The target is the regulatory protein MerR from *Thermodesulfobium*, possibly one domain of it. MerR-family proteins are bacterial transcription regulators that bind DNA.

Target sequence: MPETSGFYAISIVSKMLSIHPQTIRRYEELGLICPKKLAGKTRVFSDEDIEILKKIQEFTKDLGINIAGVEVILRLSKRVEELESEVSRLNNLLKSISQEKEGENNESR

The binder is a nanobody, a single antibody domain that usually contacts its target through three loops, CDR1, CDR2 and CDR3. Residues are numbered sequentially along each chain.

Starting binder sequence: QVQLVETGGGLVQPGGSLRLSCTASGFTFSIPVMTWYRQAPGKQRELVAVIFAGGSSSNYTDSVRGRFTISRDNTKNMVYLQMNSLKPEDTAVYYCNVLFKDSWGQGTQVTVSS

Predicted structure:
């Protein structure tokens, strides 16, 4: 039976995409892909993980960027995205607080 | 709110030139990687060029290398694509994008036809 009904073992992903398993594990460590662990040990990769890996291949194979450069770019880009999301969340909170304060001032007289 | 706005497309004859611009708004920080993609009718969207923060590092697919130049203004999160020696096969809608964002603008149409 396929152990990954919609999920893939690392060896299959490695063959499918021609990416060494060590490189796939490095991307996991960077948080760029989030495989699940089956039976507490075996990594399985989703279709979403595969699509992320395919995008990485666009940079390496289609653009000719070396793998070390791509890895740094992906790590930094992911971190900036996380910080942007946090700033957006905080700005929305501040907007809500300002609207409540404006309402209180209008009622004071 | 993240928004990407592409401009500068148009109709041009083979051998002509166009300069595309992209403004990325809704970002607090300089975007580490900005890209151009294109999509021809009936084809999948394909990567064209990438530029990194600092503006001195860029890469191109073989089909556009030597003809297209990507550049950026980090202080405004703007990216440009200078397209020279245009060919009919360059006809497509051009999109800019930010790595790992699933947010796309309307794109800008480039048509190369005599």
């Amino acid at each position: 039976m396929p152990e990954t009904s919609g999920f893939y073992a690392i060896s299959i992903v490695s063959k499918m995409l021609s990416i060494h398993p060590q490189t796939i594990r490095r991307y996991e460590e960077l948080g760029l892909i989030c495989p699940k662990k089956l039976a507490g040990k075996t990594r399985v990769f989703s279709d979403e993980d595969i699509e992320i890996l395919k995008k990485i291949q666009e940079f390496t194979k289609d653009l000719g960027i070396n793998i070390a450069g791509v890895e740094v770019i992906l790590r930094l880009s992911k971190r900036v995205e996380e910080l942007e999301s946090e700033v957006s969340r905080l700005n929305n909170l501040l907007k809500s607080i300002s609207q409540e304060k404006e309402g209180e001032n209008n009622e004071s007289r | 709110q993240v928004q990407l706005v592409e401009t500068g497309g148009g109709l041009v004859q083979p051998g002509g030139s166009l300069r595309l611009s992209c403004t990325a708004s809704g970002f607090t920080f300089s975007i580490p990687v900005m890209t151009w993609y294109r999509q021809a009718p009936g084809k999948q969207r394909e990567l064209v060029a990438v530029i990194f923060a600092g503006g001195s590092s860029s890469n191109y697919t073989d089909s556009v290398r030597g003809r297209f130049t990507i550049s950026r203004d980090n202080t405004k999160n703007m990216v440009y694509l200078q397209m020279n020696s245009l060919k009919p096969e360059d006809t497509a809608v051009y999109y800019c994008n930010v790595l790992f964002k699933d947010s796309w603008g309307q794109g800008t149409q480039v048509t190369v036809s005599s």

The site lies mostly on helices of the target. Greasy residues such as Leu63, Ile73, Leu74 and Val80 sit among charged ones: the acids Glu51, Glu58, Glu81 and Glu84, and the bases Lys55 and Lys78. In the starting model, binder Phe27, Thr28 and Phe29 gather around target Glu84, CDR2 covers Leu63 and Ile65, and CDR3 reaches Phe59, Leu74 and Ser77.

Every structure and every effect on binding described here is computed by a prediction model; none is measured in a laboratory. Each step applies its substitutions to the running best, which changes only when a variant is predicted to improve on it.

## Step 1: Positions 32, 100 and 102

The substitution is p.Pro32Asn/p.Phe100Ser/p.Asp102Asn. In CDR1, Pro32 rests against target Ser77 and Val80. In CDR3, Phe100 covers Leu74 and Ser77, while Asp102 has no steady contact.

The variant is a poorer predicted binder than the starting design, which remains the running best. The model gives no reliable placement for the new side chains. Losing the large greasy surface of Phe100 probably contributes, though the three changes cannot be separated.

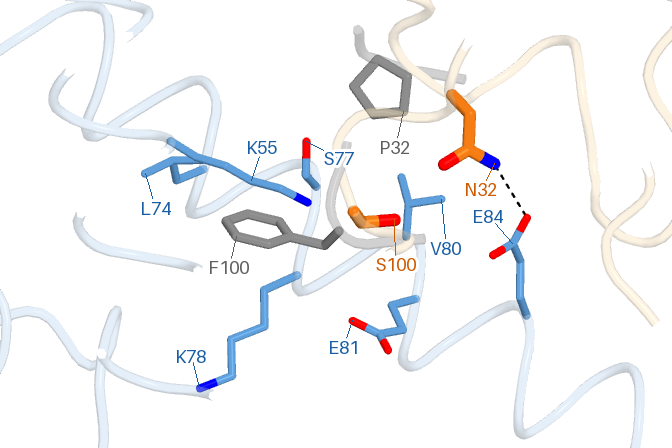
Close-up of p.Pro32Asn and p.Phe100Ser near target Leu74, Ser77 and Val80, with old side chains gray, new ones orange and target residues blue. Throughout, dashed lines are the polar contacts of just the one model drawn; the text counts only contacts that most of the models share.

## Step 2: Positions 29, 50 and 59

Next comes p.Phe29Ser/p.Val50Thr/p.Asn59Ser. Phe29 in CDR1 lies against target Leu83, Glu84 and Val87, and its backbone hydrogen-bonds to Glu84. In CDR2, Val50 touches Leu63, and Asn59 touches Leu63 and Ile65.

A large predicted loss follows, and the starting design stays in place. No dependable pose emerges. All three new side chains are small and polar, which probably suits these greasy neighbors poorly.

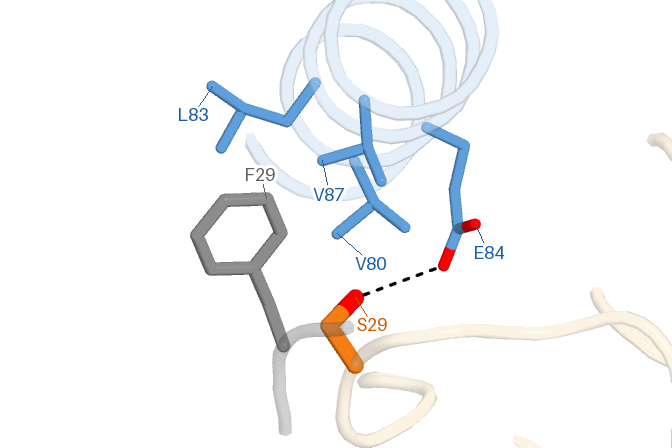
Close-up of p.Phe29Ser near target Val80, Leu83, Glu84 and Val87.

## Step 3: Positions 28, 29 and 100

This step tests p.Thr28Leu/p.Phe29Trp/p.Phe100Leu. Thr28 makes both a backbone and a side-chain hydrogen bond to target Glu84. Phe29 and Phe100 have the contacts already described.

Predicted binding is about level with the running best, so the substitutions are not carried forward. Leu28 holds the backbone bond and adds contact with Val87; Trp29 gains Val80; Leu100 trades Leu74 for Lys78. Meanwhile, Phe27 lets go of Glu84. Gains and losses may roughly cancel, with greasy side chains still filling the greasy spots.

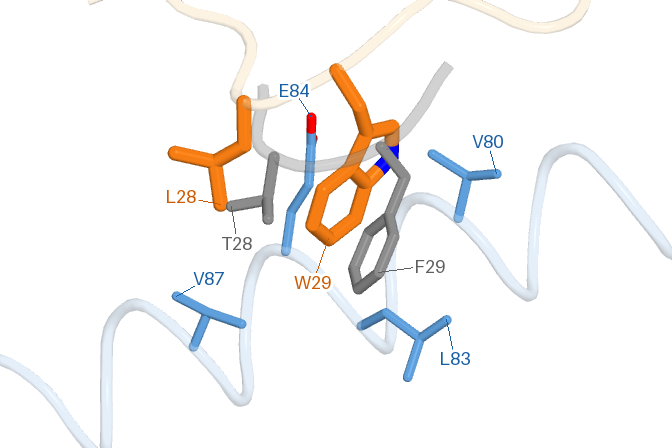
Close-up of p.Thr28Leu and p.Phe29Trp near target Val80, Leu83, Glu84 and Val87.

## Step 4: Positions 59, 99 and 100

The trio is p.Asn59Asp/p.Leu99His/p.Phe100Ser. Asn59 sits against target Leu63 and Ile65, Leu99 in CDR3 against Phe59 and Ser77, and Phe100 against Leu74 and Ser77.

This variant is a far poorer predicted binder, and the running best is unchanged. None of the new contacts can be trusted. Polar or charged groups now face largely greasy target residues, a likely but unseparated cause.

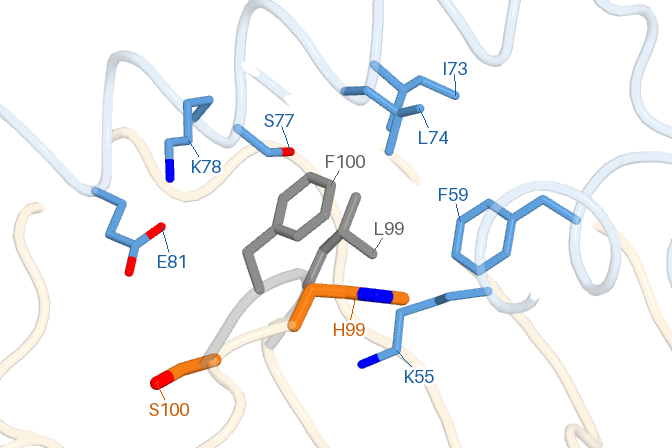
Close-up of p.Leu99His and p.Phe100Ser, laid onto the earlier design's pose, near target Phe59, Leu74 and Ser77.

## Step 5: Positions 32, 33 and 100

Here p.Pro32Asn/p.Val33Ile/p.Phe100Ser is applied. Pro32 and Phe100 have their starting contacts, and Val33 in CDR1 only grazes target Phe59, Ile73 and Ser77.

The combination is predicted to diminish binding severely, so it is set aside. Its interface is not resolved with confidence. Two of its changes also appear in step 1, where the predicted loss is smaller; the polar swap at position 100 again looks unfavorable, but the contacts do not explain the difference in size.

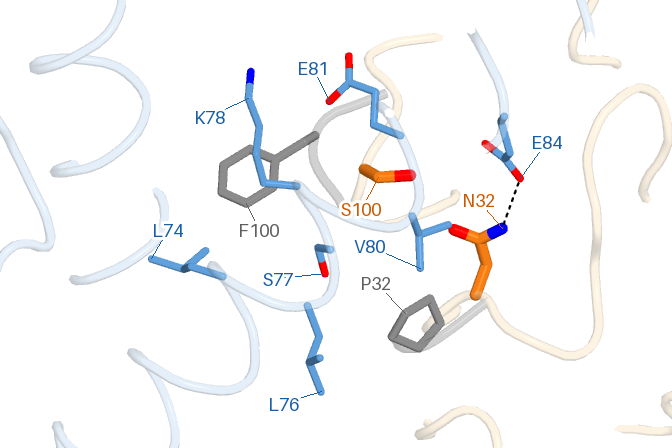
Close-up of p.Pro32Asn and p.Phe100Ser near target Leu74, Ser77, Val80 and Glu84.

## Step 6: Positions 30, 32 and 50

The substitution is p.Ser30Pro/p.Pro32Ala/p.Val50Thr. Ser30 in CDR1 lightly brushes target Val80, Pro32 lies on Ser77 and Val80, and Val50 meets Leu63.

Again there is a large predicted loss, with the starting design retained. The model cannot settle the new side chains. Threonine is more polar than valine, a plausible handicap beside Leu63, but the other two changes may matter as much.

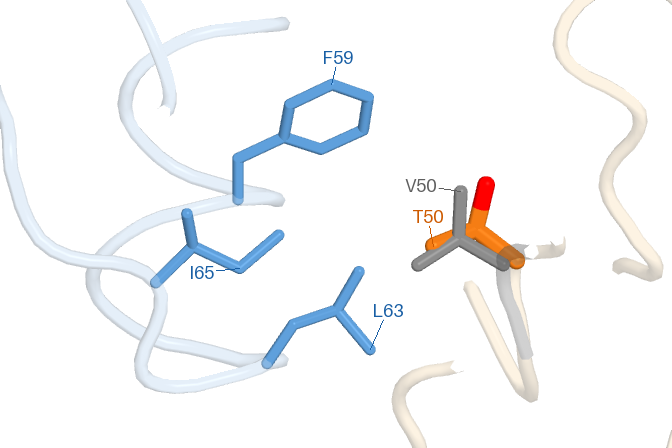
Close-up of p.Val50Thr near target Phe59, Leu63 and Ile65.

## Step 7: Positions 28, 52 and 59

Now p.Thr28Trp/p.Phe52Met/p.Asn59Asp is tried. Thr28 hydrogen-bonds to target Glu84, Phe52 in CDR2 sits against Ile65 and Ile73, and Asn59 contacts Leu63 and Ile65.

As a predicted binder, the variant is much poorer than the running best, which stands. Its contacts are left uncertain. Asp59 would bring a negative charge to a greasy patch, a likely cost, although Trp28 and Met52 cannot be cleared.

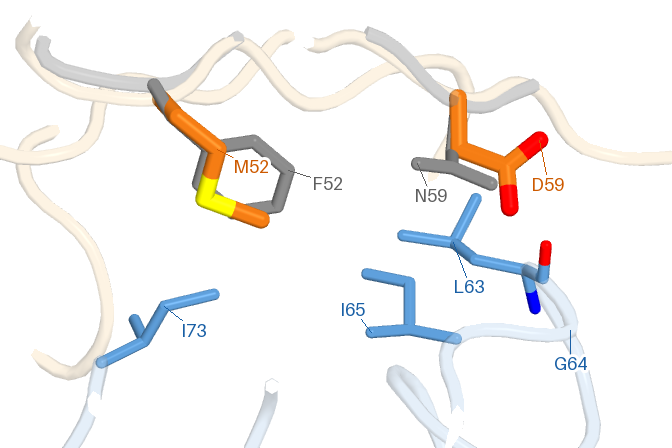
Close-up of p.Phe52Met and p.Asn59Asp, laid onto the earlier design's pose, near target Leu63, Ile65 and Ile73.

## Step 8: Positions 28, 32 and 59

The set is p.Thr28Tyr/p.Pro32Met/p.Asn59Asp. The old residues touch target Glu84, the Ser77 and Val80 pair, and the Leu63 and Ile65 pair, respectively.

Binding is predicted to fall sharply, and nothing is adopted. No new contact can be read with assurance. The charge at position 59 is again a reasonable suspect, but it arrives with two other changes.

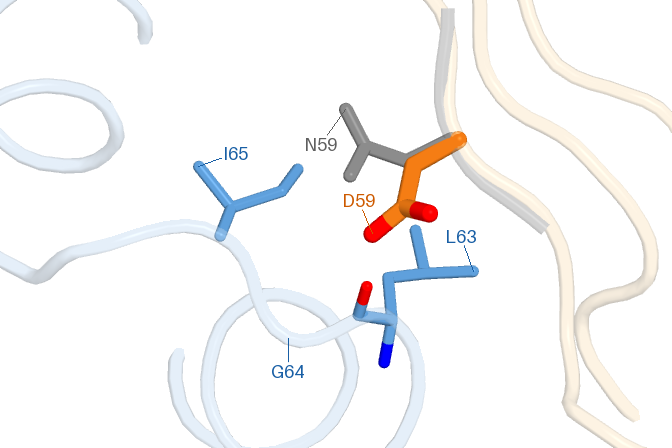
Close-up of p.Asn59Asp, laid onto the earlier design's pose, near target Leu63, Gly64 and Ile65.

## Step 9: Positions 28, 29 and 32

This CDR1 set is p.Thr28Ile/p.Phe29Trp/p.Pro32Val. Thr28 and Phe29 are anchored around target Glu84, and Pro32 rests on Ser77 and Val80.

The result is a large predicted loss, leaving the starting design in front. The pose is unreliable. Trp29 is tolerated in step 3, so it is not an obvious culprit by itself; the contacts do not show which change, or which pairing, is responsible.

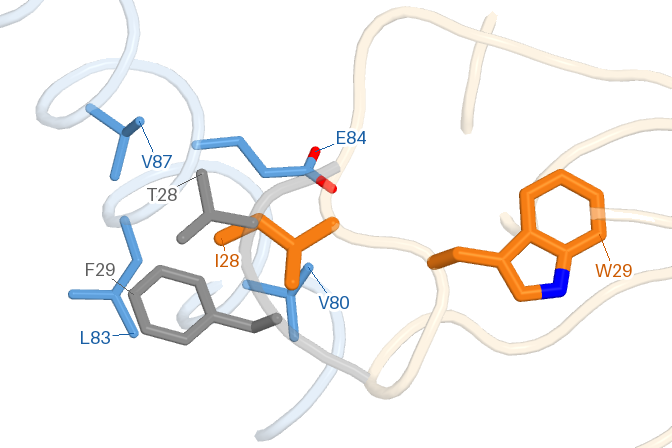
Close-up of p.Thr28Ile and p.Phe29Trp near target Val80, Leu83, Glu84 and Val87.

## Step 10: Positions 28, 35 and 50

The substitution p.Thr28Arg/p.Thr35Val/p.Val50Lys touches CDR1 and CDR2. Thr28 hydrogen-bonds to target Glu84, Thr35 makes no steady contact, and Val50 lies against Leu63.

This is a far poorer predicted binder, and the running best does not move. The modelled contacts are not dependable. Lys50 would set a positive charge beside greasy Leu63, probably an awkward match. Arg28 might seem suited to acidic Glu84, yet that opposite charge does not rescue the set.

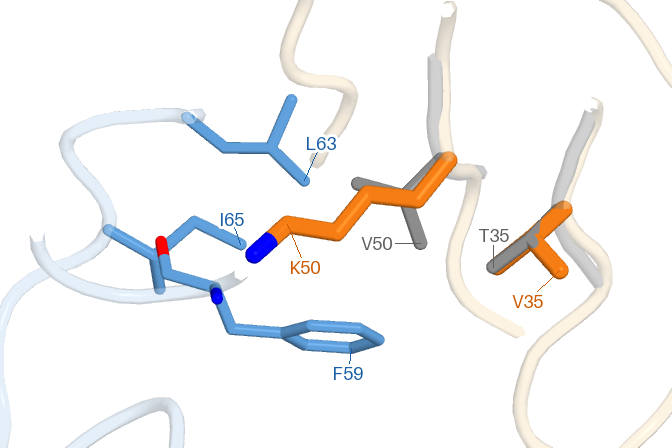
Close-up of p.Thr35Val and p.Val50Lys, laid onto the earlier design's pose, near target Phe59, Leu63 and Ile65.

## Step 11: Positions 26, 33 and 100

Next is p.Gly26Leu/p.Val33Ile/p.Phe100Tyr. Gly26 in CDR1 skims target Glu84, Val33 grazes Phe59, Ile73 and Ser77, and Phe100 covers Leu74 and Ser77.

The set is predicted to diminish binding greatly, so the starting design is kept. No firm contacts are available. Leu26 is much bulkier than glycine, and Tyr100 adds a polar hydroxyl, but neither can be assigned the loss.

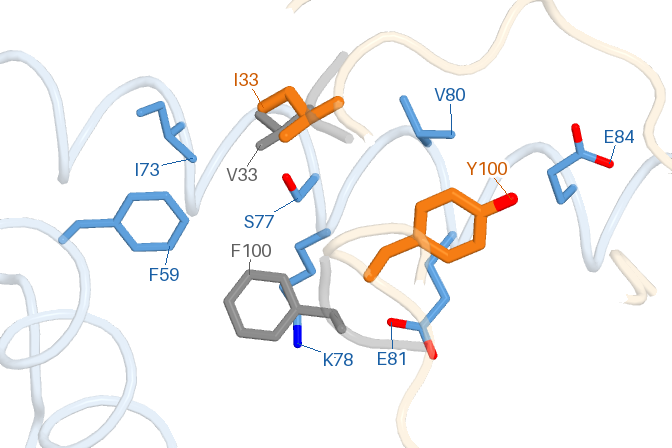
Close-up of p.Val33Ile and p.Phe100Tyr near target Phe59, Ile73, Ser77 and Val80.

## Step 12: Positions 31, 59 and 100

Here the set is p.Ile31Leu/p.Asn59Gln/p.Phe100Ile. Ile31 in CDR1 has no steady contact, Asn59 touches target Leu63 and Ile65, and Phe100 touches Leu74 and Ser77.

This is a better predicted binder, and all three substitutions enter the running best. Leu31 now brushes Val80, Gln59 holds both of its predecessor's contacts, and Ile100 moves to Val80 and Glu81. Unchanged Pro32 also reaches Leu76. Neutral Gln59 and greasy Ile100 plausibly suit their surroundings, though the gain belongs to the set.

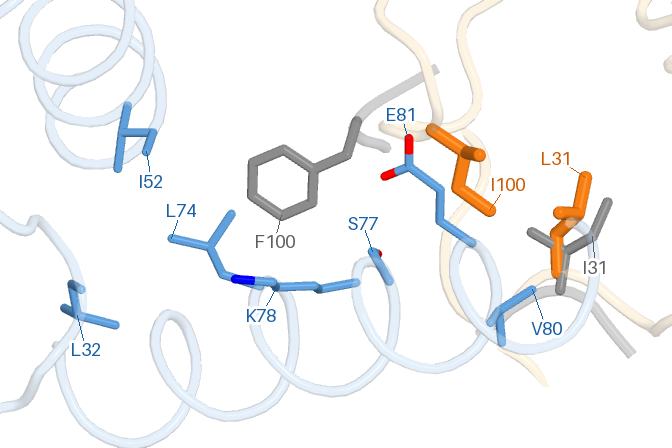
Close-up of p.Ile31Leu and p.Phe100Ile near target Leu74, Ser77, Val80 and Glu81.

## Step 13: Positions 27, 29 and 99

On this new background comes p.Phe27Met/p.Phe29Tyr/p.Leu99Trp. Phe27 sits on target Glu84, Phe29 on Leu83, Glu84 and Val87, and Leu99 on Phe59.

A large predicted loss results, and the step 12 design remains the running best. The new side chains have no trustworthy placement. Trp99 is much larger than leucine and may crowd the contact with Phe59, but the CDR1 changes are equally open to blame.

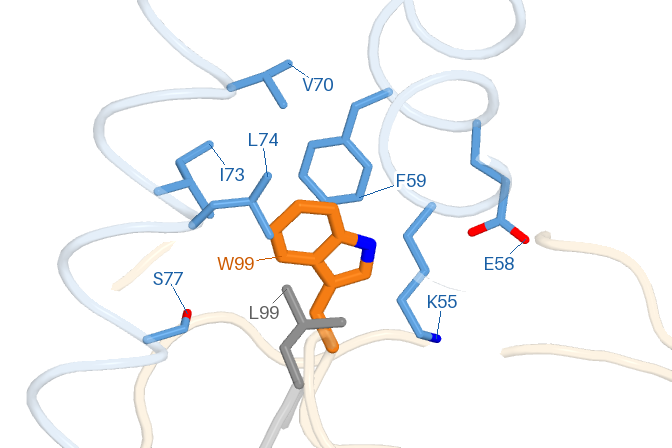
Close-up of p.Leu99Trp near target Phe59, Ile73, Leu74 and Ser77.

## Step 14: Positions 29, 31 and 99

The substitution is p.Phe29Tyr/p.Leu31Ile/p.Leu99Tyr, which returns position 31 to its starting residue. Phe29 and Leu99 have the contacts given in step 13; Leu31 only skims target Val80.

The variant is predicted to bind far less well, and none of it is retained. Its pose is unclear. Tyrosine adds a polar group at two greasy contacts, which may hurt, but the contacts cannot divide the effect.

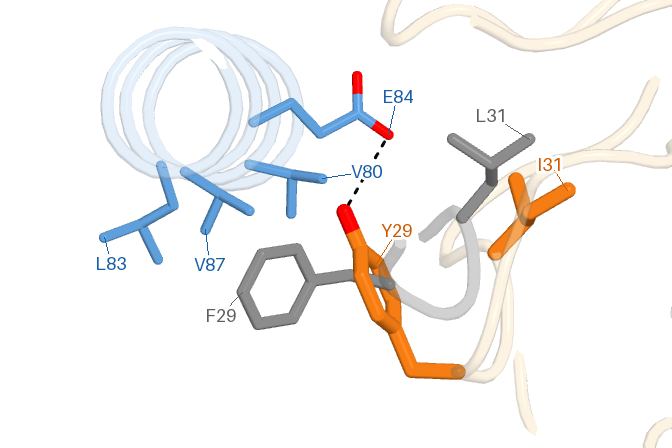
Close-up of p.Phe29Tyr and p.Leu31Ile near target Val80, Leu83, Glu84 and Val87.

## Step 15: Positions 27, 29 and 30

Three CDR1 neighbors change in p.Phe27Asn/p.Phe29Tyr/p.Ser30Val. Phe27 and Phe29 gather at target Glu84, and Ser30 makes slight contact with Val80.

Once more the prediction is much poorer binding, so the running best holds. No contact can be assigned confidently. Asn27 gives up a large aromatic surface, a possible cause that remains entangled with the other two changes.

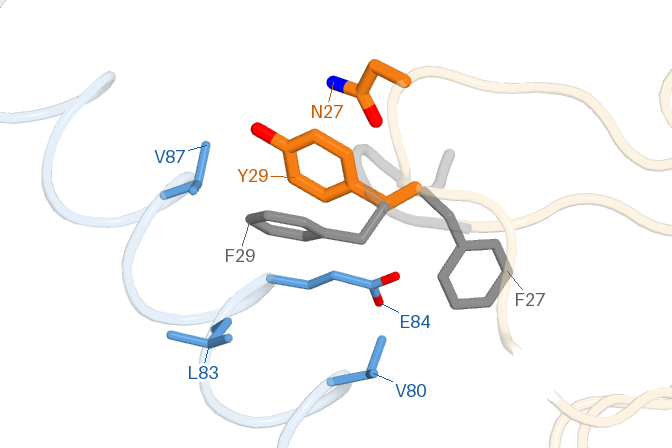
Close-up of p.Phe27Asn and p.Phe29Tyr near target Val80, Leu83, Glu84 and Val87.

## Step 16: Positions 32, 33 and 58

The set is p.Pro32Tyr/p.Val33Ile/p.Ser58Ala. Pro32 lies on target Leu76, Ser77 and Val80, Val33 on Ile73, and Ser58 in CDR2 has no steady contact.

Predicted binding is essentially unchanged, and the substitutions are not carried forward. Tyr32 reaches Val80, Glu81 and Glu84, with a hydrogen bond to Glu84. However, Phe27 loses Glu84, and Phe29 loses Leu83 and its backbone bond. The new polar contact may offset those losses.

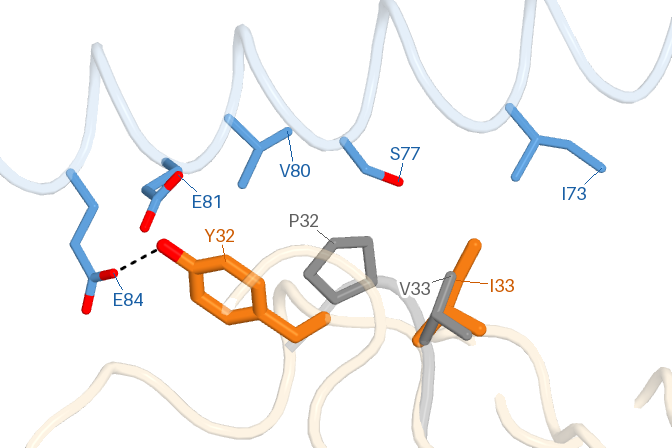
Close-up of p.Pro32Tyr and p.Val33Ile, with the old binder laid onto the new pose, near target Ile73, Ser77, Val80 and Glu84.

## Step 17: Positions 32, 34 and 102

This step applies p.Pro32His/p.Met34Leu/p.Asp102Asn. Pro32 has the contacts listed in step 16, Met34 in CDR1 has none that are steady, and Asp102 only grazes target Lys55.

The outcome is a large predicted gain, and all three substitutions join the running best. The pose shifts: His32 contacts Val80 and hydrogen-bonds to Glu84, Asn102 sits against Glu51, and unchanged Arg45 forms a salt bridge with Glu51. Some Phe27 and Phe29 contacts disappear. Removing the negative charge at position 102 plausibly eases the approach to acidic Glu51, but the three effects are not isolated.

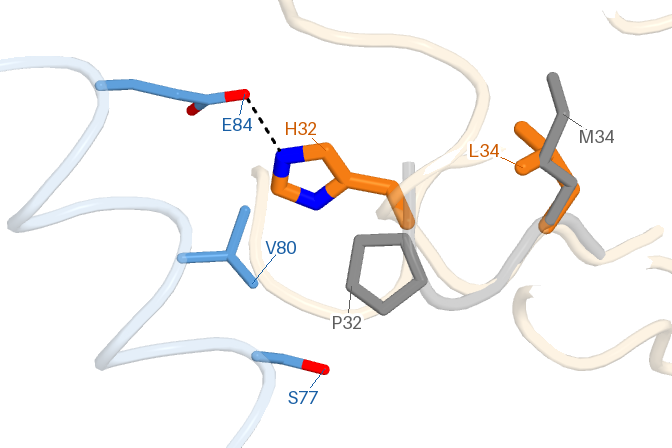
Close-up of p.Pro32His and p.Met34Leu, with the old binder laid onto the new pose, near target Ser77, Val80 and Glu84.

## The final design

The overall best is the step 17 design, predicted to bind far better than the start. It carries p.Ile31Leu/p.Pro32His/p.Met34Leu/p.Asn59Gln/p.Phe100Ile/p.Asp102Asn.

Final binder sequence: QVQLVETGGGLVQPGGSLRLSCTASGFTFSLHVLTWYRQAPGKQRELVAVIFAGGSSSQYTDSVRGRFTISRDNTKNMVYLQMNSLKPEDTAVYYCNVLIKNSWGQGTQVTVSS

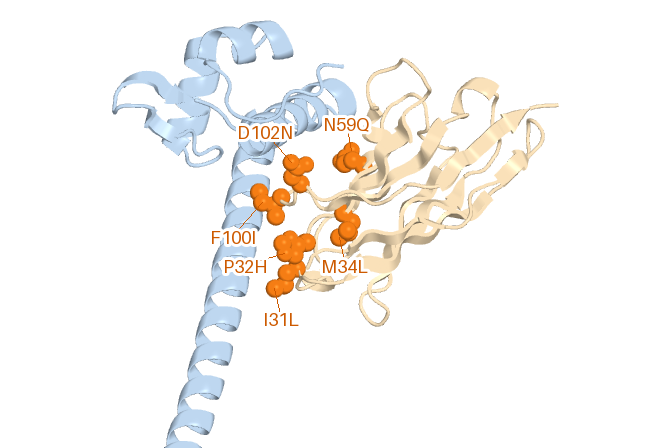
The whole final complex, with the target pale blue, the binder pale orange and side chains that differ from the start shown as orange spheres.

## What this target wants from a binder

The predictions favor a greasy core with polar and charged contacts around it. In the final model, binder Leu47, Val50, Phe52 and Leu99 cover target Phe59, Leu63, Ile73 and Leu74. Greasy side chains of moderate size fit here: every set that makes position 50 polar or charged, or replaces Leu99 with histidine, tryptophan or tyrosine, is predicted to lose, always alongside other changes.

Position 100 favors an aliphatic residue. Isoleucine belongs to a gaining set and leucine to a neutral one, while sets with serine or tyrosine lose. Position 59 favors a neutral polar side chain long enough to reach Leu63, such as glutamine; all sets with aspartate there fare far worse.

Around acidic Glu84, Thr28 supplies hydrogen bonds, and position 32 does well with an aromatic side chain that can hydrogen-bond: histidine appears in the large gain, tyrosine in a neutral set. Asparagine, alanine, methionine and valine at 32 appear only in losing sets. Phe29 tolerates tryptophan once but not consistently, and its contacts can fade without a predicted loss.

At the acidic edge, Arg45 pairs with Glu51 and Glu58, and Lys101 with Glu81 and Glu84, so positive charge suits these positions. Asn102 is less certain, since it appears in both a losing and a strongly gaining set. What to avoid, on these predictions, is charge against the Leu63 patch and small polar replacements for the greasy contacts. Because substitutions always come in threes, these remain patterns to test singly, not proven rules.